The starting design is a nanobody modelled against a GNAT family acetyltransferase from Amedibacillus dolichus.

Target sequence: MKTNQSQKWGFSMKELTLEEFDAMFQIMQESFPITEMRTYKEQKRLFEREDYHVYGFYEQNQLIGFLAIYEEKNFTFIEHFALTSAVRGKGYGSRILQQFISTLKKPSIFEVEYPTTEIARRRIRLYQRLGAKLFDEIDYAMPPLHQEHEPLPLYLMTFNKQLQEVDVVDMIPDIYKYVYRVEFTWKGNK

Starting binder: QVQLVETGGGLVQPGGSLRLSCTASGFSFLYARMNWVRQAPGKGLEWLSSISGLLGTITYADSVKGRFTISRDNAKNTLYLQMNSLQPDDTAVYFCARSTSSPNIEDFRYWGQGTQVTVSS

Computed backbone of the complex, before any changes:
């Protein structure tokens, strides 16, 4: 006599502490260009912030990915999401995001690259299949993470379908001030 | 509701100048990429110039580079096109439009009604 137990979920989620930082940072280095990440020291220092949270995803007690966010008064900013190379392309990304989305208590907001490459287009379509809304008429730019770099033009997305353009525009000063901790100083007057 | 209203068109002699204005409402002008596009009689749409919102990055079509200057006044929610050294083949209806990052006119969603510019002696 055999029982059916095929319905179990394949991964678990928990918040990382500084003890897991090196493992997280290694995944980050393998996943993001230098323009989208901080130095080791700067990234480690973010764990001192009360609003910065990193969630680790585990399969069979091994860290397979992480998701890094900022919890602000009126929104959750999703900064980084990455998986190890061993699990990429196997459907883990959408399952992890679906589980994380179900935990959201505030409107989410996150940055995406312009859809000028096939990889960038696929990511936007993936997020849209998960219920994300794209704001491609908002001319947004990420502040440079390094003094010698230029601001990086990006689109904004949300998993909250009720957000309108005006709501997202109203969040931008708070993204600069509280997530990136920069003054809103650049202007489009030319 | 997004509104774009062009003004400043008219009749000028060859070699003359005009300044077009486009007043915007119904959206955050500061965070909008704005464009000038024209349509000559019996012709398709021709993209002329773009200015981004936040970074202020400007681009021009080769056909108008050096003669036309795009600018914006965010306090007045107004886009400008200064047109110098006008020639008869600059005769067209001139439109302002809001765009995505895509350079393709077919992807532009929000347009003004246009203003006529006629260059003739």
């Amino acid at each position: 006599m055999k029982t059916n137990q095929s319905q179990k979920w394949g991964f678990s989620m928990k918040e990382l502490t500084l003890e897991e930082f090196d493992a997280m940072f290694q995944i980050m280095q393998e996943s993001f260009p230098i323009t989208e990440m901080r130095t080791y020291k700067e990234q480690k220092r973010l764990f001192e912030r009360e609003d910065y949270h990193v969630y680790g995803f585990y399969e069979q007690n091994q860290l397979i990915g992480f998701l890094a966010i900022y919890e602000e008064k009126n929104f959750t900013f999703i900064e980084h999401f990455a998986l190890t190379s061993a699990v990429r392309g196997k459907g883990y990304g959408s399952r992890i995001l679906q589980q994380f989305i179900s935990t959201l208590k505030k409107p989410s907001i996150f940055e995406v690259e312009y859809p000028t490459t096939e990889i960038a287009r696929r990511r936007i379509r993936l997020y849209q299949r998960l219920g994300a809304k794209l704001f491609d008429e908002i001319d947004y730019a990420m502040p440079p993470l390094h003094q010698e770099h230029e601001p990086l033009p990006l689109y904004l997305m949300t998993f909250n379908k009720q957000l309108q353009e005006v709501d997202v525009v109203d969040m931008i000063p708070d993204i600069y001030k509280y997530v990136y901790r920069v003054e809103f100083t650049w202007k489009g007057n030319k | 509701q997004v509104q774009l209203v062009e003004t400043g068109g008219g009749l000028v002699q060859p070699g003359g100048s005009l300044r077009l204005s486009c007043t915007a409402s119904g959206f955050s002008f500061l965070y909008a990429r704005m464009n000038w596009v024209r349509q000559a009689p019996g012709k398709g749409l021709e993209w002329l110039s773009s200015i981004s919102g936040l970074l202020g990055t400007i681009t021009y079509a080769d056909s108008v580079k050096g003669r036309f200057t795009i600018s914006r006044d965010n306090a007045k929610n107004t886009l400008y096109l200064q047109m110098n050294s006008l020639q008869p083949d600059d005769t067209a209806v001139y439109f302002c439009a809001r765009s995505t990052s895509s350079p393709n006119i077919e992807d532009f969603r929000y347009w003004g009604q246009g203003t006529q510019v006629t260059v003739s002696s």

Every structure, gain, loss and tie here is computed, not measured. Numbering is sequential along each chain, without an antibody scheme.

The binder's CDR1 and CDR2 hydrogen-bond to target D139, while binder Y31 and L54 cover a hydrophobic patch including target V169, I172, F184 and W186. In CDR3, R98 and R109 pair with the acidic target cluster D136, E137 and E165. Below, changed residues belong to the binder and their contact partners to the target.

Trial 1 is S28L/I58K/S101A. S28 touches V169, I58 grazes K190, and S101 contacts Y114 and hydrogen-bonds to Y155. The changes are expected to leave the complex about as strong, so the start remains the working design. L28 also reaches E165 and V166, and K58 bonds to K190's backbone. Losing the serine's side-chain bond and binder R98's salt bridge to E137 may offset this.

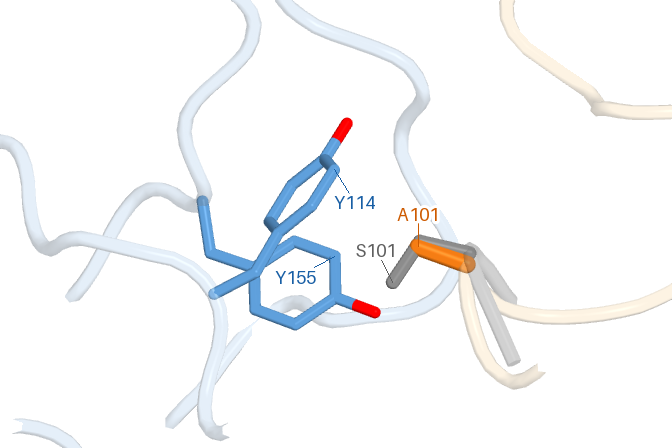
S101A beside target Y114 and Y155, with the old side chain gray, the new orange and target residues blue. In every panel, a dashed line is a polar contact in that particular model; the text goes by what most predictions agree on, which may be fewer bonds.

Trial 2 is Y31L/T100E/R109Y. Y31 lies against V169, I172 and F184, T100 touches D136, and R109 pairs with D136 and E137. Modelling suggests a large loss of affinity. The variant cannot be placed reliably, but removing a positive charge and adding a negative one beside target acids is plausibly costly.

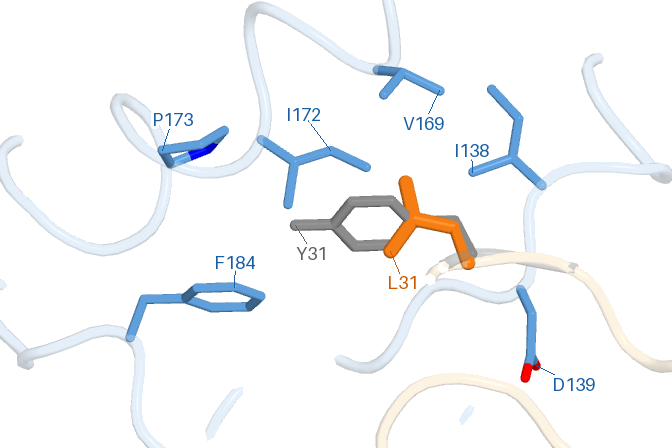
Y31L overlaid on the earlier design's pose, near target V169, I172 and F184.

Trial 3 is Y31L/I51L/S102M. Y31 covers the hydrophobic patch, I51 skims G188 and K190, and S102 brushes Y155. Predicted binding is down against the working design. L31 keeps the backbone bond to D139 but trades I172 and F184 for I138 and W186. L51 has no stable partner, and M102 meets Y114 and T116. Leucine may fill the patch less well than tyrosine.

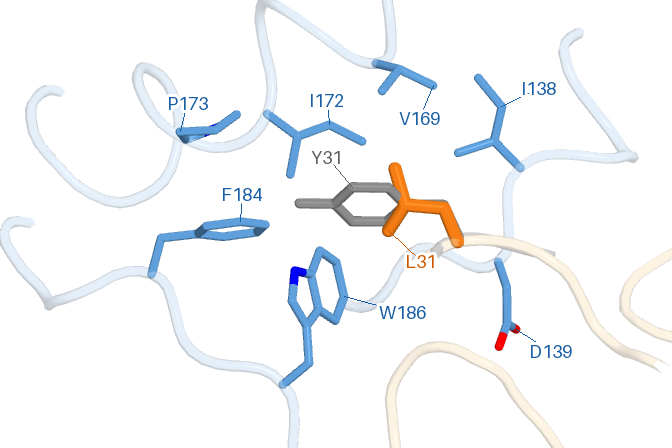
Y31L among target I138, V169, I172, F184 and W186.

Trial 4 is L30G/T100R/I105G. Only T100 has a steady partner, D136. Put simply, this binder is predicted to stick more tightly, and it becomes the working design. R100 forms a salt bridge with D136, G30 grazes W186, and G105 stays clear. Binder S101 shifts toward target D136, I138 and D139. Charge pairing is a plausible reason, though the glycines may contribute.

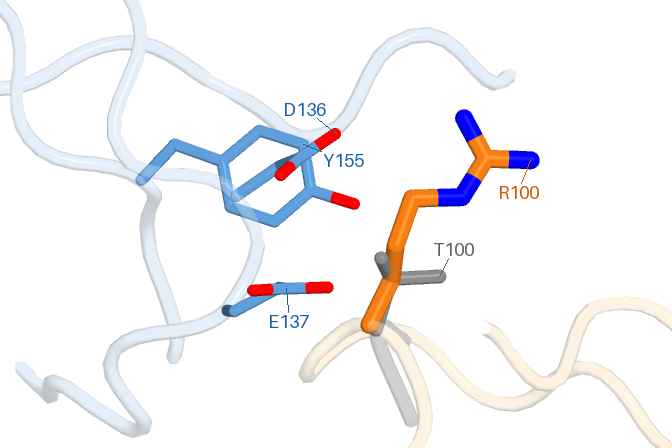
T100R beside target D136, E137 and Y155.

Trial 5 is Y31W/L55Q/S99R. Y31 sits on the hydrophobic patch, L55 rests on A141 and P151, and S99 skims E137. The variant gives a large predicted affinity loss, with no dependable placement. Tryptophan may crowd the patch, and polar glutamine may suit leucine's nonpolar partners poorly.

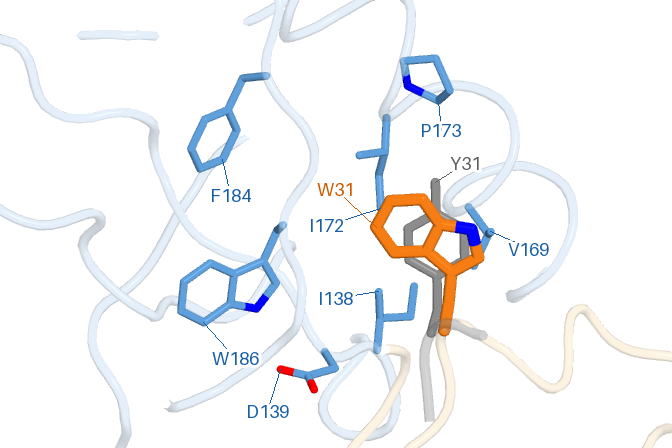
Y31W among target V169, I172, F184 and W186.

Trial 6 is S28K/L54R/R100K. S28 touches V169 and R100 pairs with D136. L54 contacts Y140, A141 and F184, with backbone bonds to D139, K187 and G188. The computed consequence for complex formation is a large loss. K28 pairs with D170 and K100 keeps D136, but R54 gives up Y140, A141, K187 and G188. A charge in hydrophobic surroundings is the likeliest cause.

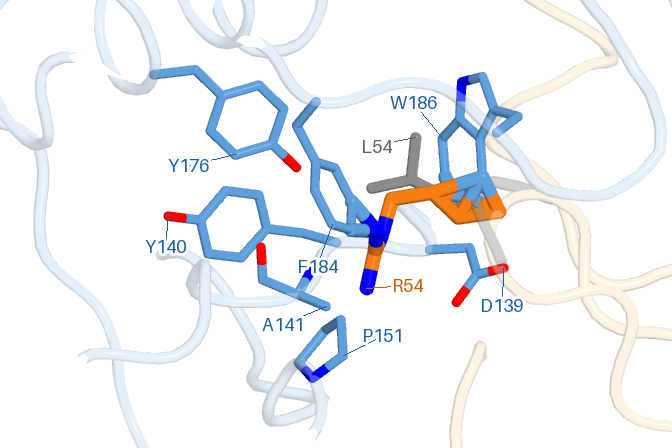
L54R among target Y140, A141, F184 and W186.

Trial 7 is R98G/S101H/R109N. R98 engages E137 and E165, S101 bonds to the D136 and I138 backbones, and R109 pairs with D136 and E137. These changes are expected to weaken the complex greatly. No trustworthy pose emerges, but removing both arginines probably leaves the acidic cluster poorly matched.

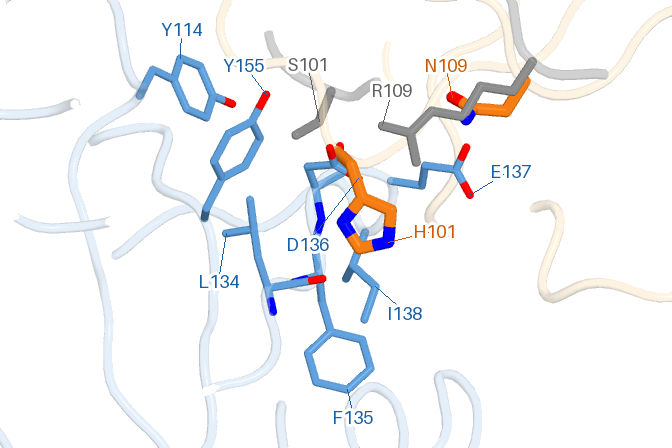
S101H/R109N overlaid on the earlier design's pose, near target D136, E137 and Y155.

Trial 8 is G53L/R109K. G53's backbone bonds to D139, and R109 spans D136 and E137. Modelling suggests the binder loses affinity. L53 turns to W186 and G188, its neighbour L54 loses its backbone bonds, and K109 keeps only E137. Added bulk may displace CDR2, and lysine may bridge neighbouring acids less readily than arginine.

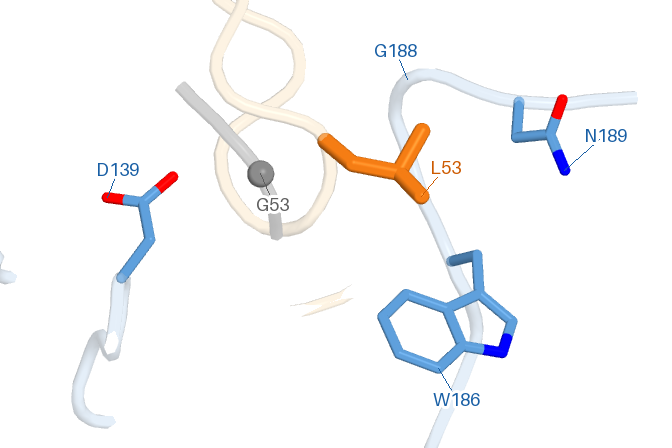
G53L near target D139, W186 and G188.

Trial 9 is S101A/N104I. S101 contacts D136, I138 and D139, while N104 has no lasting partner. Predicted binding is up, and the working design takes both changes. A101 loses the I138 bond but keeps its other contacts, and I104 reaches T116. As in trial 1, the hydroxyl seems dispensable. The gain may come from the isoleucine's new contact.

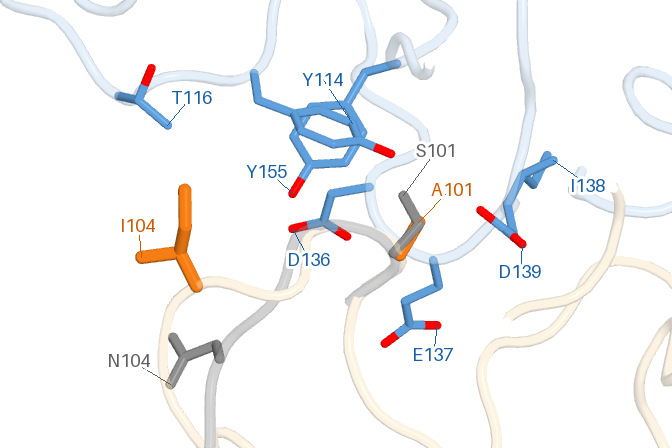
S101A/N104I near target T116, D136 and D139.

Trial 10 is S28R/Y31N/L55I. S28 touches V169, Y31 covers V169, I172 and F184, and L55 meets A141 and P151. In short, the binder is predicted to stick far less tightly. Its position is uncertain, but small, polar asparagine seems a poor substitute for the aromatic ring.

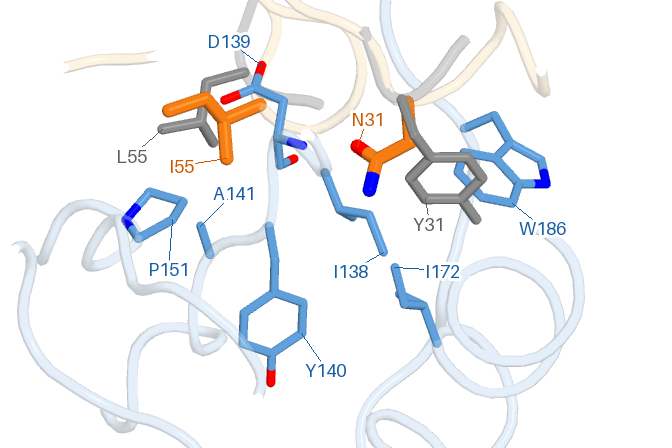
Y31N/L55I near target A141, P151, I172 and W186.

Trial 11 is S28L/F29I/P103S. S28 touches V169, F29 has no stable partner, and P103 rests on Y114. The variant gives a predicted affinity gain and becomes the working design. L28 only brushes V169, and I29 and S103 make no lasting contact, so their own contacts do not explain the gain. The loops may settle differently: binder G30 now bonds to W186 and L54 reaches Y176, although I104 leaves T116.

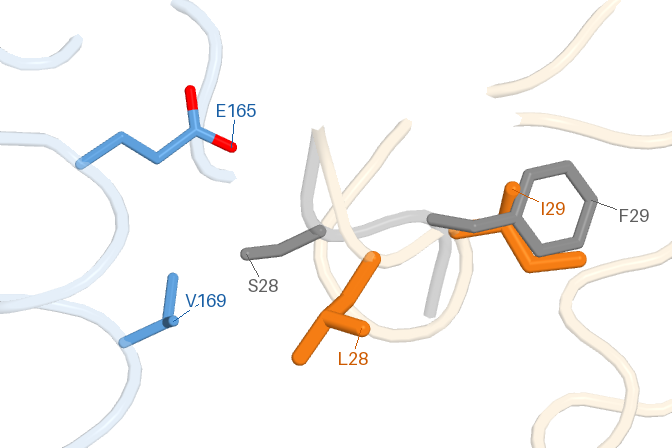
S28L/F29I near target E165 and V169.

Trial 12 is S52H/G53Y/S102V. S52 grazes D139, G53 bonds to it, and S102 touches Y114 and hydrogen-bonds to Y155. The modelled effect on complex formation is a large loss, without a reliable pose. Rings may overcrowd CDR2, and valine cannot make serine's side-chain bond.

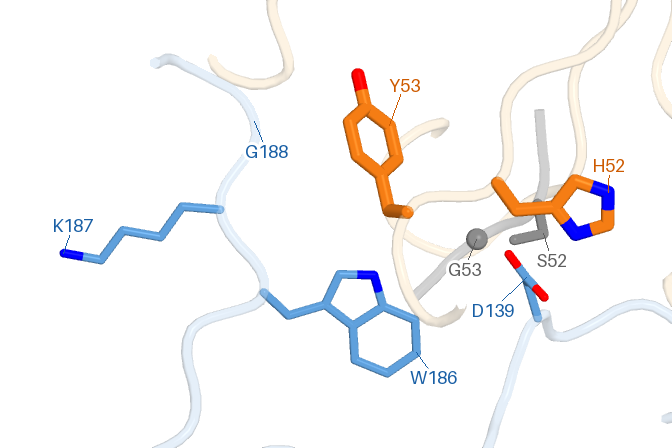
S52H/G53Y near target D139, W186, K187 and G188.

Trial 13 is L28V/Y31H. L28 skims V169, while Y31 contacts V169, I172, F184 and W186. The pair is expected to weaken the complex sharply. V28 has no steady partner, and H31 keeps the D139 backbone bond but loses I172 and F184. Since L28 makes so little contact, the smaller, more polar ring is the likelier cause.

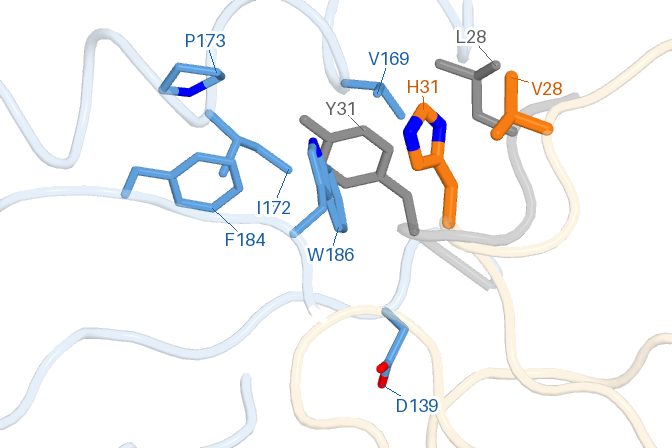
L28V/Y31H near target V169, I172, F184 and W186.

Trial 14 is G53M/G56D/R109N. G53 bonds to D139, G56 brushes K187 and G188, and R109 pairs with D136 and E137. Modelling suggests a steep drop in affinity. M53 keeps D139 and lies along W186 to G188, D56 touches K187, and N109 only hydrogen-bonds to E137. Binder L54 loses Y176 and its backbone pairing with D139 and K187. Lost salt bridges and a disturbed CDR2 may both matter.

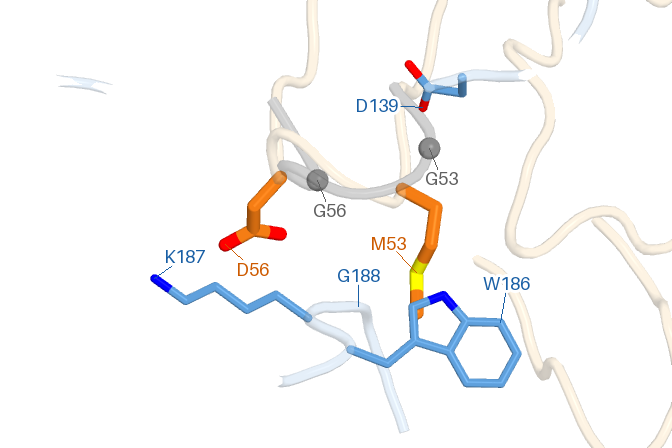
G53M/G56D near target D139, W186, K187 and G188.

Trial 15 is R33T/R98Y/R100E. R33 grazes D139, R98 engages E137 and E165, and R100 lies against D136 and Y155. Predicted binding is far down against the working design. No credible placement results, but removing arginines and adding glutamate probably spoils the charge match.

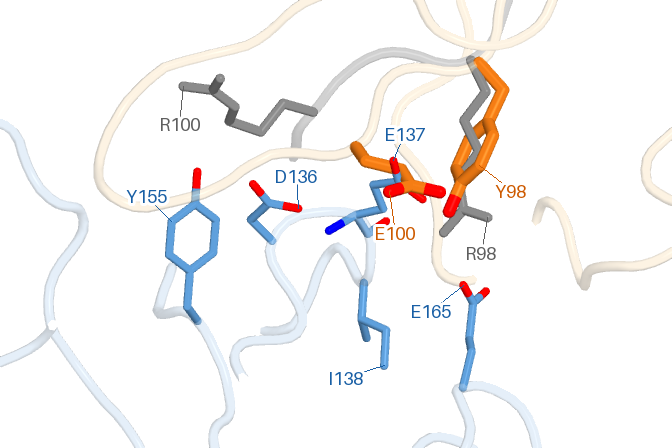
R98Y/R100E overlaid on the earlier design's pose, near target D136, E137 and E165.

The best design overall comes from trial 11 and carries S28L/F29I/L30G/T100R/S101A/P103S/N104I/I105G. It is predicted to bind far better than the start, with a confidently modelled interface.

Final binder: QVQLVETGGGLVQPGGSLRLSCTASGFLIGYARMNWVRQAPGKGLEWLSSISGLLGTITYADSVKGRFTISRDNAKNTLYLQMNSLQPDDTAVYFCARSRASSIGEDFRYWGQGTQVTVSS

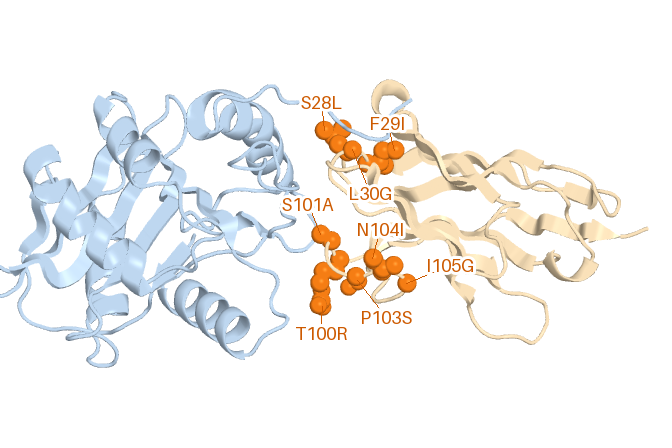
The final complex, with the target pale blue, the binder pale orange and side chains that differ from the start as orange spheres.

The predictions favor a binder that covers the hydrophobic patch and complements the adjacent acids, though grouped changes make each single-position preference an inference. On the patch, they favor binder Y31 against target V169, I172, F184 and W186, binder L54 against Y140, Y176 and F184, and binder L55 against A141, P151 and P153. Glycine at binder position 53 appears to leave room for backbone bonds to target D139.

In CDR3, they favor arginines at 98, 100 and 109 facing target D136, E137 and E165, with a small residue at 101 whose backbone bonds to D136. They argue against replacing binder Y31, even with another ring, putting polar or charged residues at 54 or 55, adding bulk at 53, and removing or reversing CDR3's positive charge.